# A minibinder against a Bacteroidia DUF721 domain-containing protein

The target was a DUF721 domain-containing protein from Bacteroidia.

Target sequence: MAGTNERKLGDLIKEFIRNHRLEDKITETRIMSSWEKVMGSSIALYTDHISIRKRTLIVKLRSSVLRNELHYAKKKIIRMINEELGTEAIDEVDFR

Starting binder: MEFSKKELEFIEILFKKYEELGFNSSGLKKIFKEGIENGDYKQAKAVLRIILEILKKHSDDFSEEVKKAIEIVEKLLK

Modelled complex:
């Protein structure tokens, strides 16, 4: 029952999904690049995942020391990240 | 709770060792400097604890100059 029209639609849907995933990956890469540029390669080395969700920068760190100590610098980090991104993208940081 | 000029010299030795390991310190220096300028010594000390953690995790062969700086800075953080 797979007609030419159904195959063509399925190819367009796959292409759309692929382009959306590529756009999301570029966004995550840009956020990680900004994070590394702002915080340096050592902090980036300990960063397992970084993303922005609902104006919160979510940073998963594999060091309990870094999680605890970066908490005290949240306000400065927010300013530095927004400056690097060129917009007021975040107003909170969550270290996990 | 200001750091003395001599204490700041030991702190700079740690930043230099951090950079010698290949890590860019500019962001952490900005955070440290803001802490000092604003009287937010919790923020400034947090940077020093981060530097010490990374130094200890990525090197165990320190010069006597760096060993002395580590000792002095650790006393500051108590």
């Amino acid at each position: 029952m797979a007609g030419t029209n159904e195959r063509k639609l399925g190819d367009l849907i796959k292409e759309f999904i692929r382009n959306h995933r590529l756009e999301d990956k570029i966004t995550e890469t840009r956020i990680m690049s900004s994070w590394e540029k702002v915080m340096g390669s050592s902090i980036a080395l300990y960063t397992d995942h970084i993303s922005i969700r609902k104006r919160t920068l979510i940073v998963k760190l594999r060091s309990s020391v870094l999680r605890n100590e970066l908490h005290y610098a949240k306000k400065k980090i927010i300013r530095m990240i927004n400056e690097e991104l060129g917009t007021e993208a975040i107003d909170e940081v969550d270290f996990r | 709770m200001e750091f003395s000029k001599k204490e700041l010299e030991f702190i700079e030795i740690l930043f230099k060792k951090y950079e010698e390991l290949g890590f860019n310190s500019s962001g952490l220096k900005k955070i440290f400097k803001e802490g000092i300028e604003n009287g937010d010594y919790k923020q400034a000390k947090a940077v020093l604890r981060i530097i010490l953690e990374i130094l200890k995790k990525h090197s165990d062969d320190f010069s006597e100059e760096v060993k002395k700086a580590i000792e002095i800075v650790e006393k500051l953080l108590k």

Every structure and binding effect described here was predicted by computation rather than measured.

1. The first mutant was Asn24→Trp + Lys42→Gln. The binder's Asn24, in a loop, had grazed target Met39, Gly40 and Ser41, while Lys42, in helix 3, lay against target Tyr72. With both replacements made, the binder was predicted to grip far more loosely than the parent sequence, here the starting design. Gln42 stayed on target Tyr72 and added a hydrogen bond to it, but Trp24 brushed only target Gly40. Binder Gly22 and Ser25 gained hydrogen bonds to the target as Tyr18 and Gln43 lost their packing, so the bulky indole may have reseated the binder unfavorably.

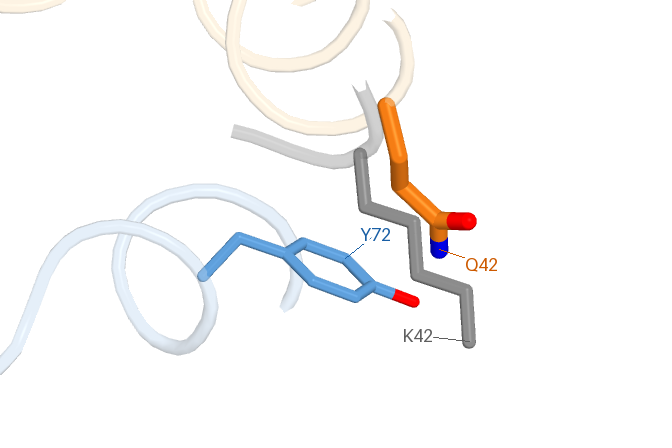
Lys42→Gln beside target Tyr72, with the old side chain gray, the new one orange and the target blue. These views use one predicted model apiece and draw its polar contacts as dashes; only those that persist from model to model count as bonds in the text.

2. Asn24→Val + Ile50→Lys changed the same loop position and a helix 3 isoleucine that rested on target Glu69 and Leu70. Engineered into the parent sequence, the pair greatly loosened predicted binding, and the binder could not be placed reliably. Burying a charge among hydrophobic groups was the likeliest cause, although Val24 may have contributed.

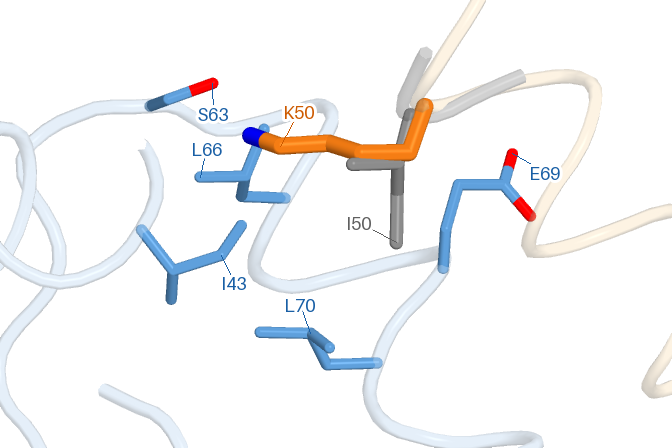
Ile50→Lys, overlaid on the parent's pose, among target Ile43, Ser63, Leu66, Glu69 and Leu70.

3. Next came Tyr18→Gln + Gln43→Trp. Tyr18, in helix 1, had leaned on target Ser42 and hydrogen-bonded to it, and Gln43, in helix 3, had touched target Ala73. This mutant was expected to bind far less avidly than the parent sequence. No dependable complex emerged, perhaps because glutamine could not replace the ring or because tryptophan crowded the target helix.

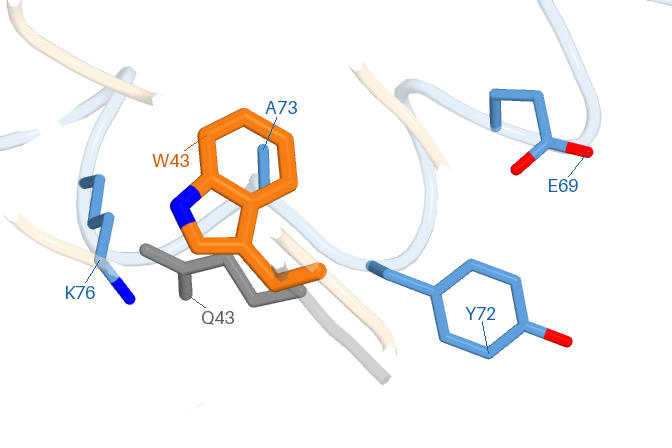
Gln43→Trp with target Glu69, Tyr72, Ala73 and Lys76.

4. Phe10→Tyr + Asn24→Asp altered a helix 1 residue with no consistent target contact and the loop residue that skimmed target Met39, Gly40 and Ser41. The replacements rendered the binder more potent in the prediction, and this mutant became the parent sequence. Tyr10 and Asp24 met the target no more closely than their predecessors, and binder Ile31 lost its contact with target Ala73, so the contacts did not explain the gain.

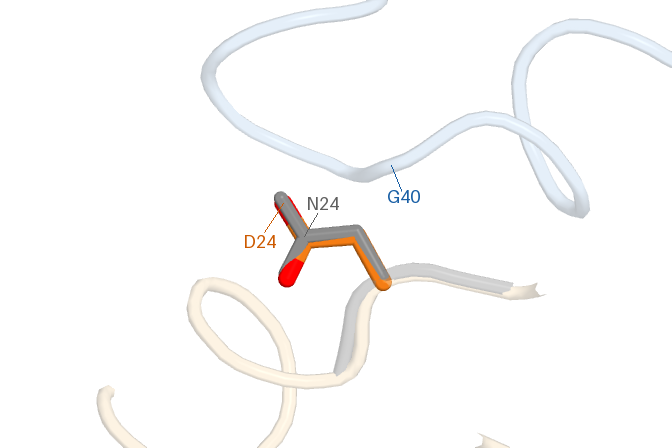
Asn24→Asp near target Gly40.

5. Phe23→Met + Glu34→Pro replaced a loop residue lying on target Ser42 and a helix 2 glutamate salt-bridged to target Lys76 and Arg79. The mutant's computed affinity sank far below that of the parent sequence. Met23 kept its contact, but Pro34 only grazed target Lys76. Binder Tyr18 let go of target Ser42, Ile31 traded target Met80 for Ala73, and Leu28 picked up target Ile43. The lost salt bridges, and proline's tendency to distort a helix, offered the readiest explanation.

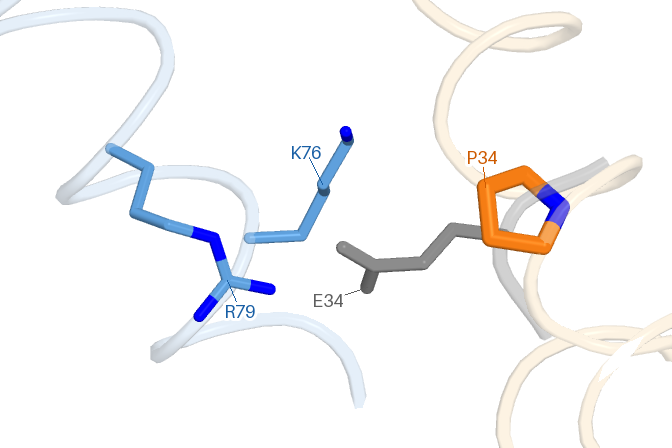
Glu34→Pro opposite target Lys76 and Arg79.

6. Ala46→Val + Glu53→Ala both fell in helix 3, where Ala46 had nestled against target Glu69 and Tyr72, and Glu53 against target Val65. Once they were made, the modelled grip was much looser than that of the parent sequence, with no well-defined binding mode. Branched valine may have been too wide for the site, and alanine too short to reach target Val65.

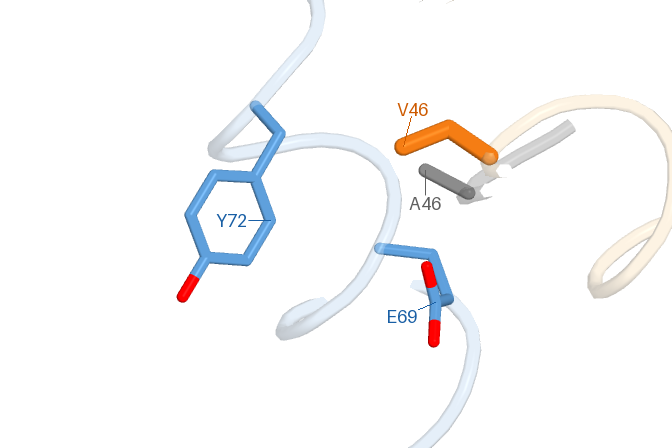
Ala46→Val beside target Glu69 and Tyr72.

7. Lys30→Trp + Gln43→Arg exchanged a helix 2 lysine that lay along target Met80 and the glutamine on target Ala73. Built into the parent sequence, they sharply weakened predicted binding and left the binder's position uncertain. Tryptophan may not have fitted where a flexible lysine had, and arginine may have been repelled by target Lys76.

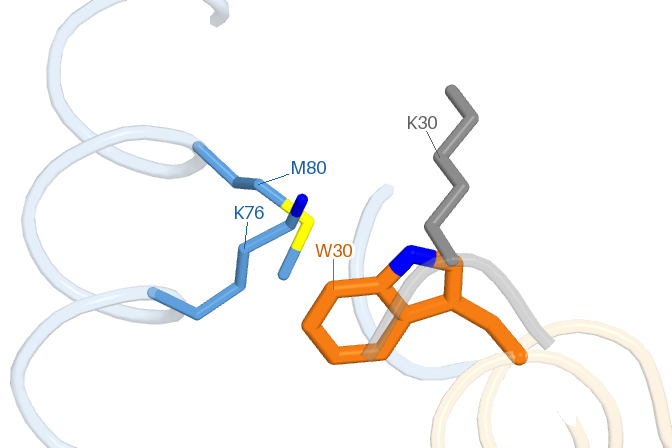
Lys30→Trp with target Lys76 and Met80.

8. Lys42→Arg + Arg49→Thr involved the lysine on target Tyr72 and a helix 3 arginine that formed a salt bridge with target Glu69. The resulting binder was predicted to bind much less avidly than the parent sequence. Neither new residue kept a consistent hold on the target. Short, neutral threonine could not supply the salt bridge, which plausibly mattered, though the effect of Arg42 was not tested separately.

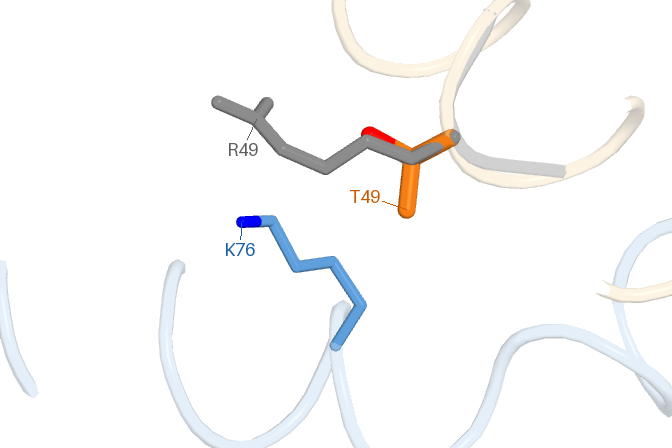
Arg49→Thr with target Lys76, the parent binder overlaid on the mutant's pose.

9. Asp24→Thr + Lys42→Gln returned to the loop residue skimming target Met39, Gly40 and Ser41 and the lysine on target Tyr72. The pair left predicted potency about unchanged, and the parent sequence was kept. Both new residues preserved those contacts, and binder Phe23 added one with target Ser41. Apparently neither charge was essential, which pointed to Trp24 as the trouble in mutant 1.

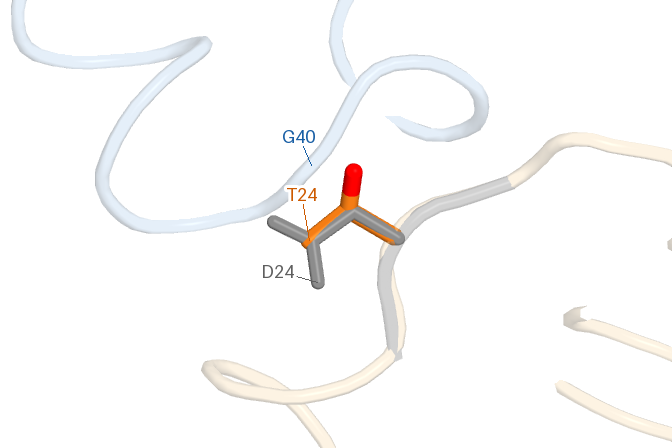
Asp24→Thr near target Gly40.

10. Asp24→Asn + His58→Asn restored the original loop residue and replaced a helix 3 histidine that sat against target Tyr46 and hydrogen-bonded to it. Predicted affinity fell below that of the parent sequence. Asn58 scarcely reached target Tyr46, Asn24 no longer brushed target Ser41, and binder Tyr18 lost its packing on target Ser42. Losing the imidazole probably hurt, but the reversion may also have undone some of the gain from mutant 4.

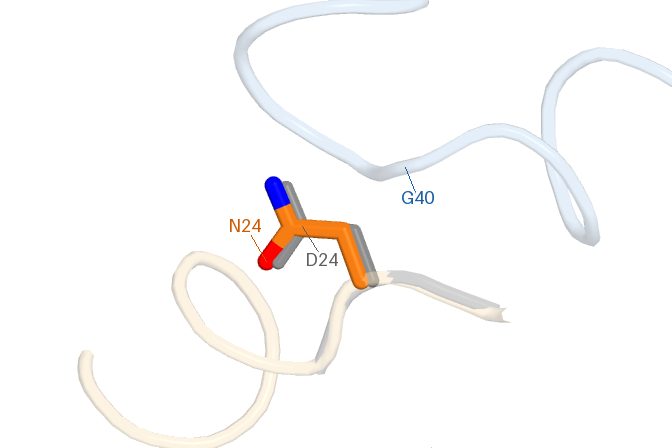
Asp24→Asn near target Gly40.

11. In Ile31→Ala + Lys42→Glu, the helix 2 isoleucine had been wedged among target Met39, Lys76 and Met80, and the lysine had met target Tyr72. With these replacements, the binder was expected to hold on far more loosely than the parent sequence, and it found no convincing placement. Alanine probably left a hydrophobic gap, while glutamate may have been unwelcome near target Glu69.

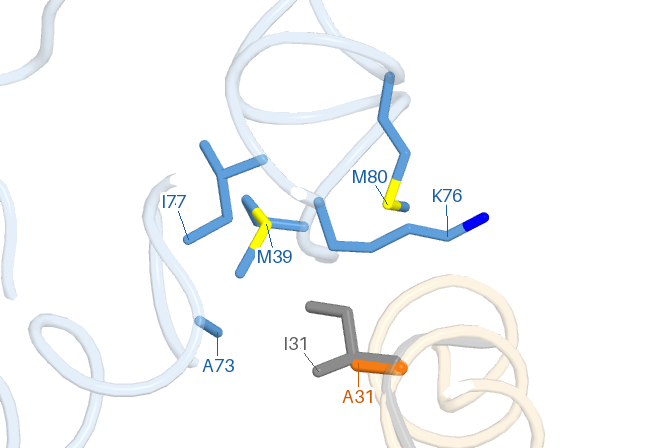
Ile31→Ala, overlaid on the parent's pose, among target Met39, Ala73, Lys76, Ile77 and Met80.

12. Gly27→Met + Ile50→Tyr changed a helix 2 glycine that lightly touched target Val38 and Met80, along with the isoleucine on target Glu69 and Leu70. Introduced into the parent sequence, they severely loosened computed binding, and no trustworthy arrangement resulted. Both added bulk facing the target, so either could have propped the proteins apart.

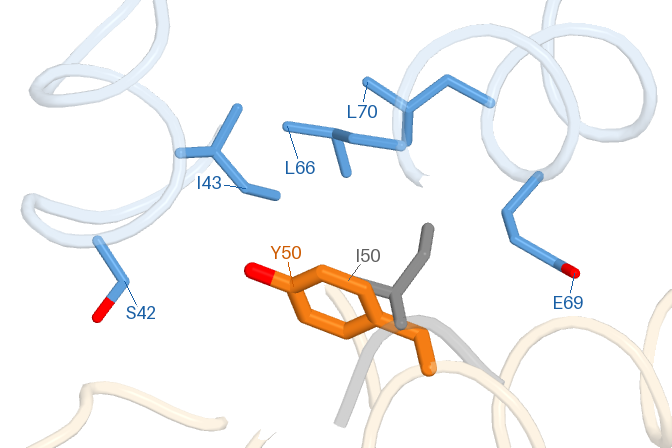
Ile50→Tyr among target Ser42, Ile43, Leu66, Glu69 and Leu70.

13. Tyr18→Gly + Asp24→Thr replaced the tyrosine bonded to target Ser42 and the loop aspartate beside target Met39, Gly40 and Ser41. This binder was predicted to bind far less avidly than the parent sequence. Gly18 made no lasting contact, and Thr24 grazed only target Gly40. The backbone of binder Gly22 and Phe23 gained hydrogen bonds to target Ser41 and Ser42, but Phe23 and Lys30 lost their packing and His58 its hydrogen bond. Since mutant 9 had tolerated Thr24, the glycine was the likelier cause.

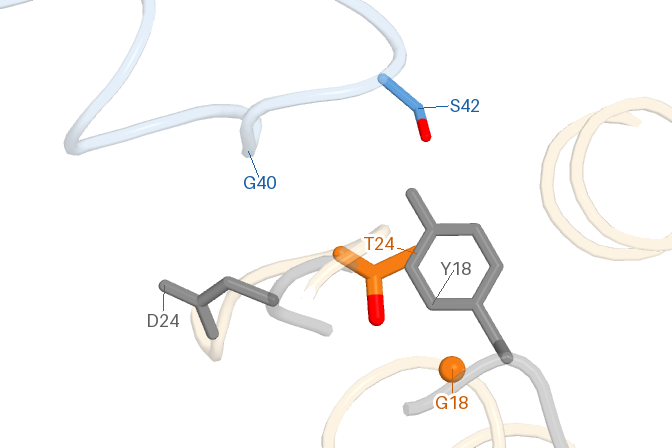
Tyr18→Gly + Asp24→Thr with target Gly40 and Ser42.

14. Glu20→Ser + Glu34→Asp changed a helix 1 glutamate with no regular target contact and the one paired with target Lys76 and Arg79. Together they made the binder more potent in the model, and this mutant became the parent sequence. Ser20 stayed out of the interface, and Asp34 kept the packing and both salt bridges. The shorter acid may have had less flexibility to lose on binding, but the unchanged contacts did not show which replacement helped.

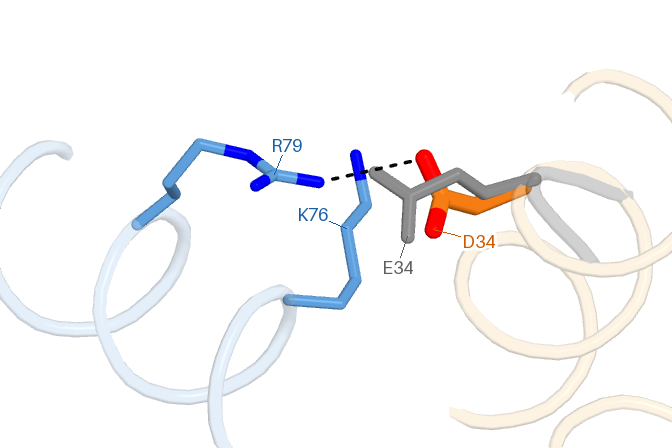
Glu34→Asp opposite target Lys76 and Arg79.

15. Asp34→Glu + Ala46→Phe restored the longer acid opposite target Lys76 and Arg79 and replaced the alanine against target Glu69 and Tyr72. Computed affinity dropped far below that of the parent sequence, and the binding geometry was unresolved. Glu34 had supported a defined complex before, so suspicion fell on the phenyl ring. As in mutant 6, position 46 seemed short of room.

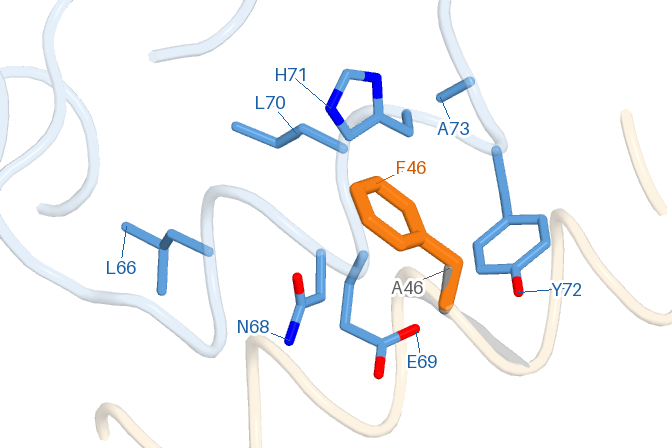
Ala46→Phe, overlaid on the parent's pose, with target Leu66, Asn68, Glu69, Leu70, His71, Tyr72 and Ala73.

16. Asp34→Lys + Ile50→Lys put lysines in place of the acid bridging target Lys76 and Arg79 and the isoleucine on target Glu69 and Leu70. Once both were in, the predicted grip was far looser than that of the parent sequence, with no credible docking. Lys34 presumably faced like charges, and Lys50 again brought a charge to a largely hydrophobic site. Either might have sufficed.

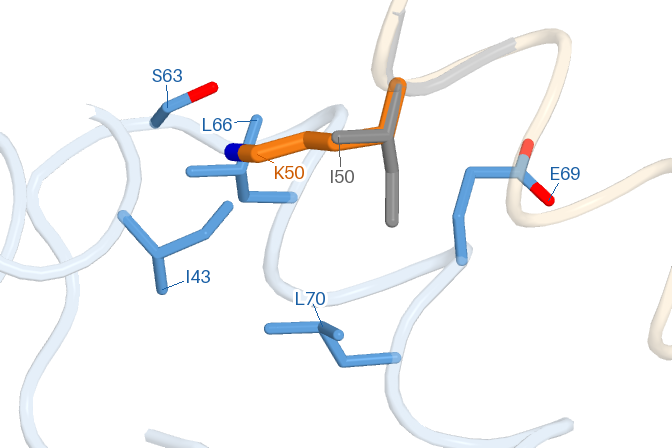
Ile50→Lys, superimposed on the parent's pose, with target Ile43, Ser63, Leu66, Glu69 and Leu70.

17. Arg49→Phe + Ile54→His replaced the arginine paired with target Glu69 and a helix 3 isoleucine resting on target Ser42. Engineered into the parent sequence, they greatly weakened predicted binding, and the complex could not be modelled with confidence. Phenylalanine, like threonine in mutant 8, could form no salt bridge, and polar histidine may have fitted the isoleucine's place poorly.

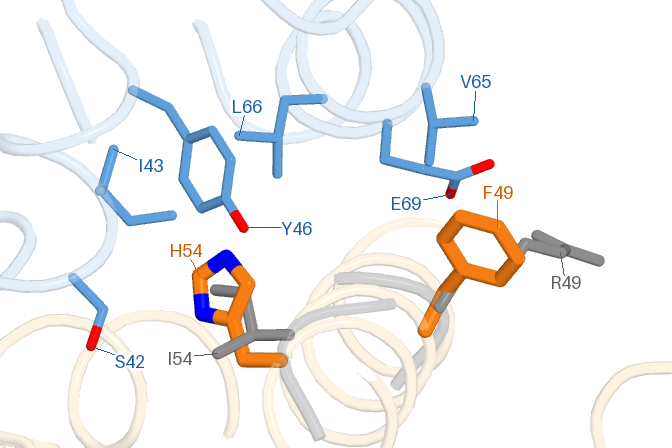
Arg49→Phe + Ile54→His with target Ser42, Ile43, Tyr46, Val65, Leu66 and Glu69.

The best design was mutant 14, which carried Phe10→Tyr + Glu20→Ser + Asn24→Asp + Glu34→Asp relative to the start. It was predicted to bind far better than the starting binder, through a confidently modelled interface with largely the same contacts.

Final binder: MEFSKKELEYIEILFKKYESLGFDSSGLKKIFKDGIENGDYKQAKAVLRIILEILKKHSDDFSEEVKKAIEIVEKLLK

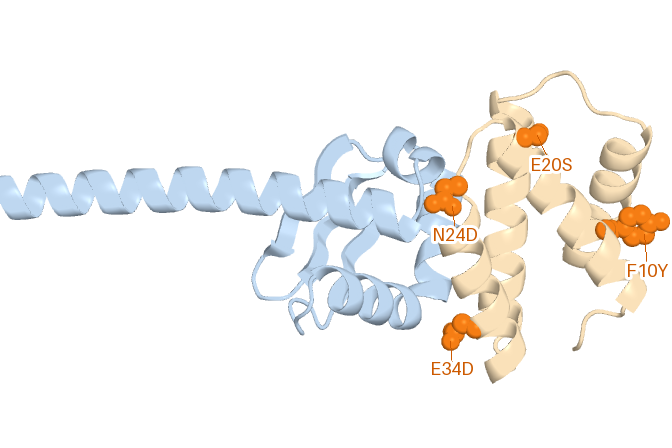
The final complex, with the target pale blue, the binder pale orange and the side chains that differ from the start as orange spheres.

Against this target, the predictions favored a snug hydrophobic center flanked by complementary charges. In the center, binder Ile31 met target Met39 and Met80, Ile50 met target Glu69 and Leu70, and the small Ala46 fitted against target Glu69 and Tyr72. The charges were an acid at binder position 34, aspartate in the best design, facing target Lys76 and Arg79, and binder Arg49 facing target Glu69. Rings able to hydrogen-bond were favored at binder Tyr18 and His58, against target Ser42 and Tyr46 respectively. Binder Phe23, Lys30, Lys42, Gln43, Glu53 and Ile54 completed the packing, with glutamine tolerated at 42 and a small polar residue suiting loop position 24.

The predictions disfavored mutants with extra bulk at binder positions 24, 27, 30, 43, 46 or 50, lysine at 50, truncation of Tyr18, Ile31 or His58, or loss of the salt bridges at 34 or 49. Because every replacement was made alongside another, these preferences for individual positions remained inferences.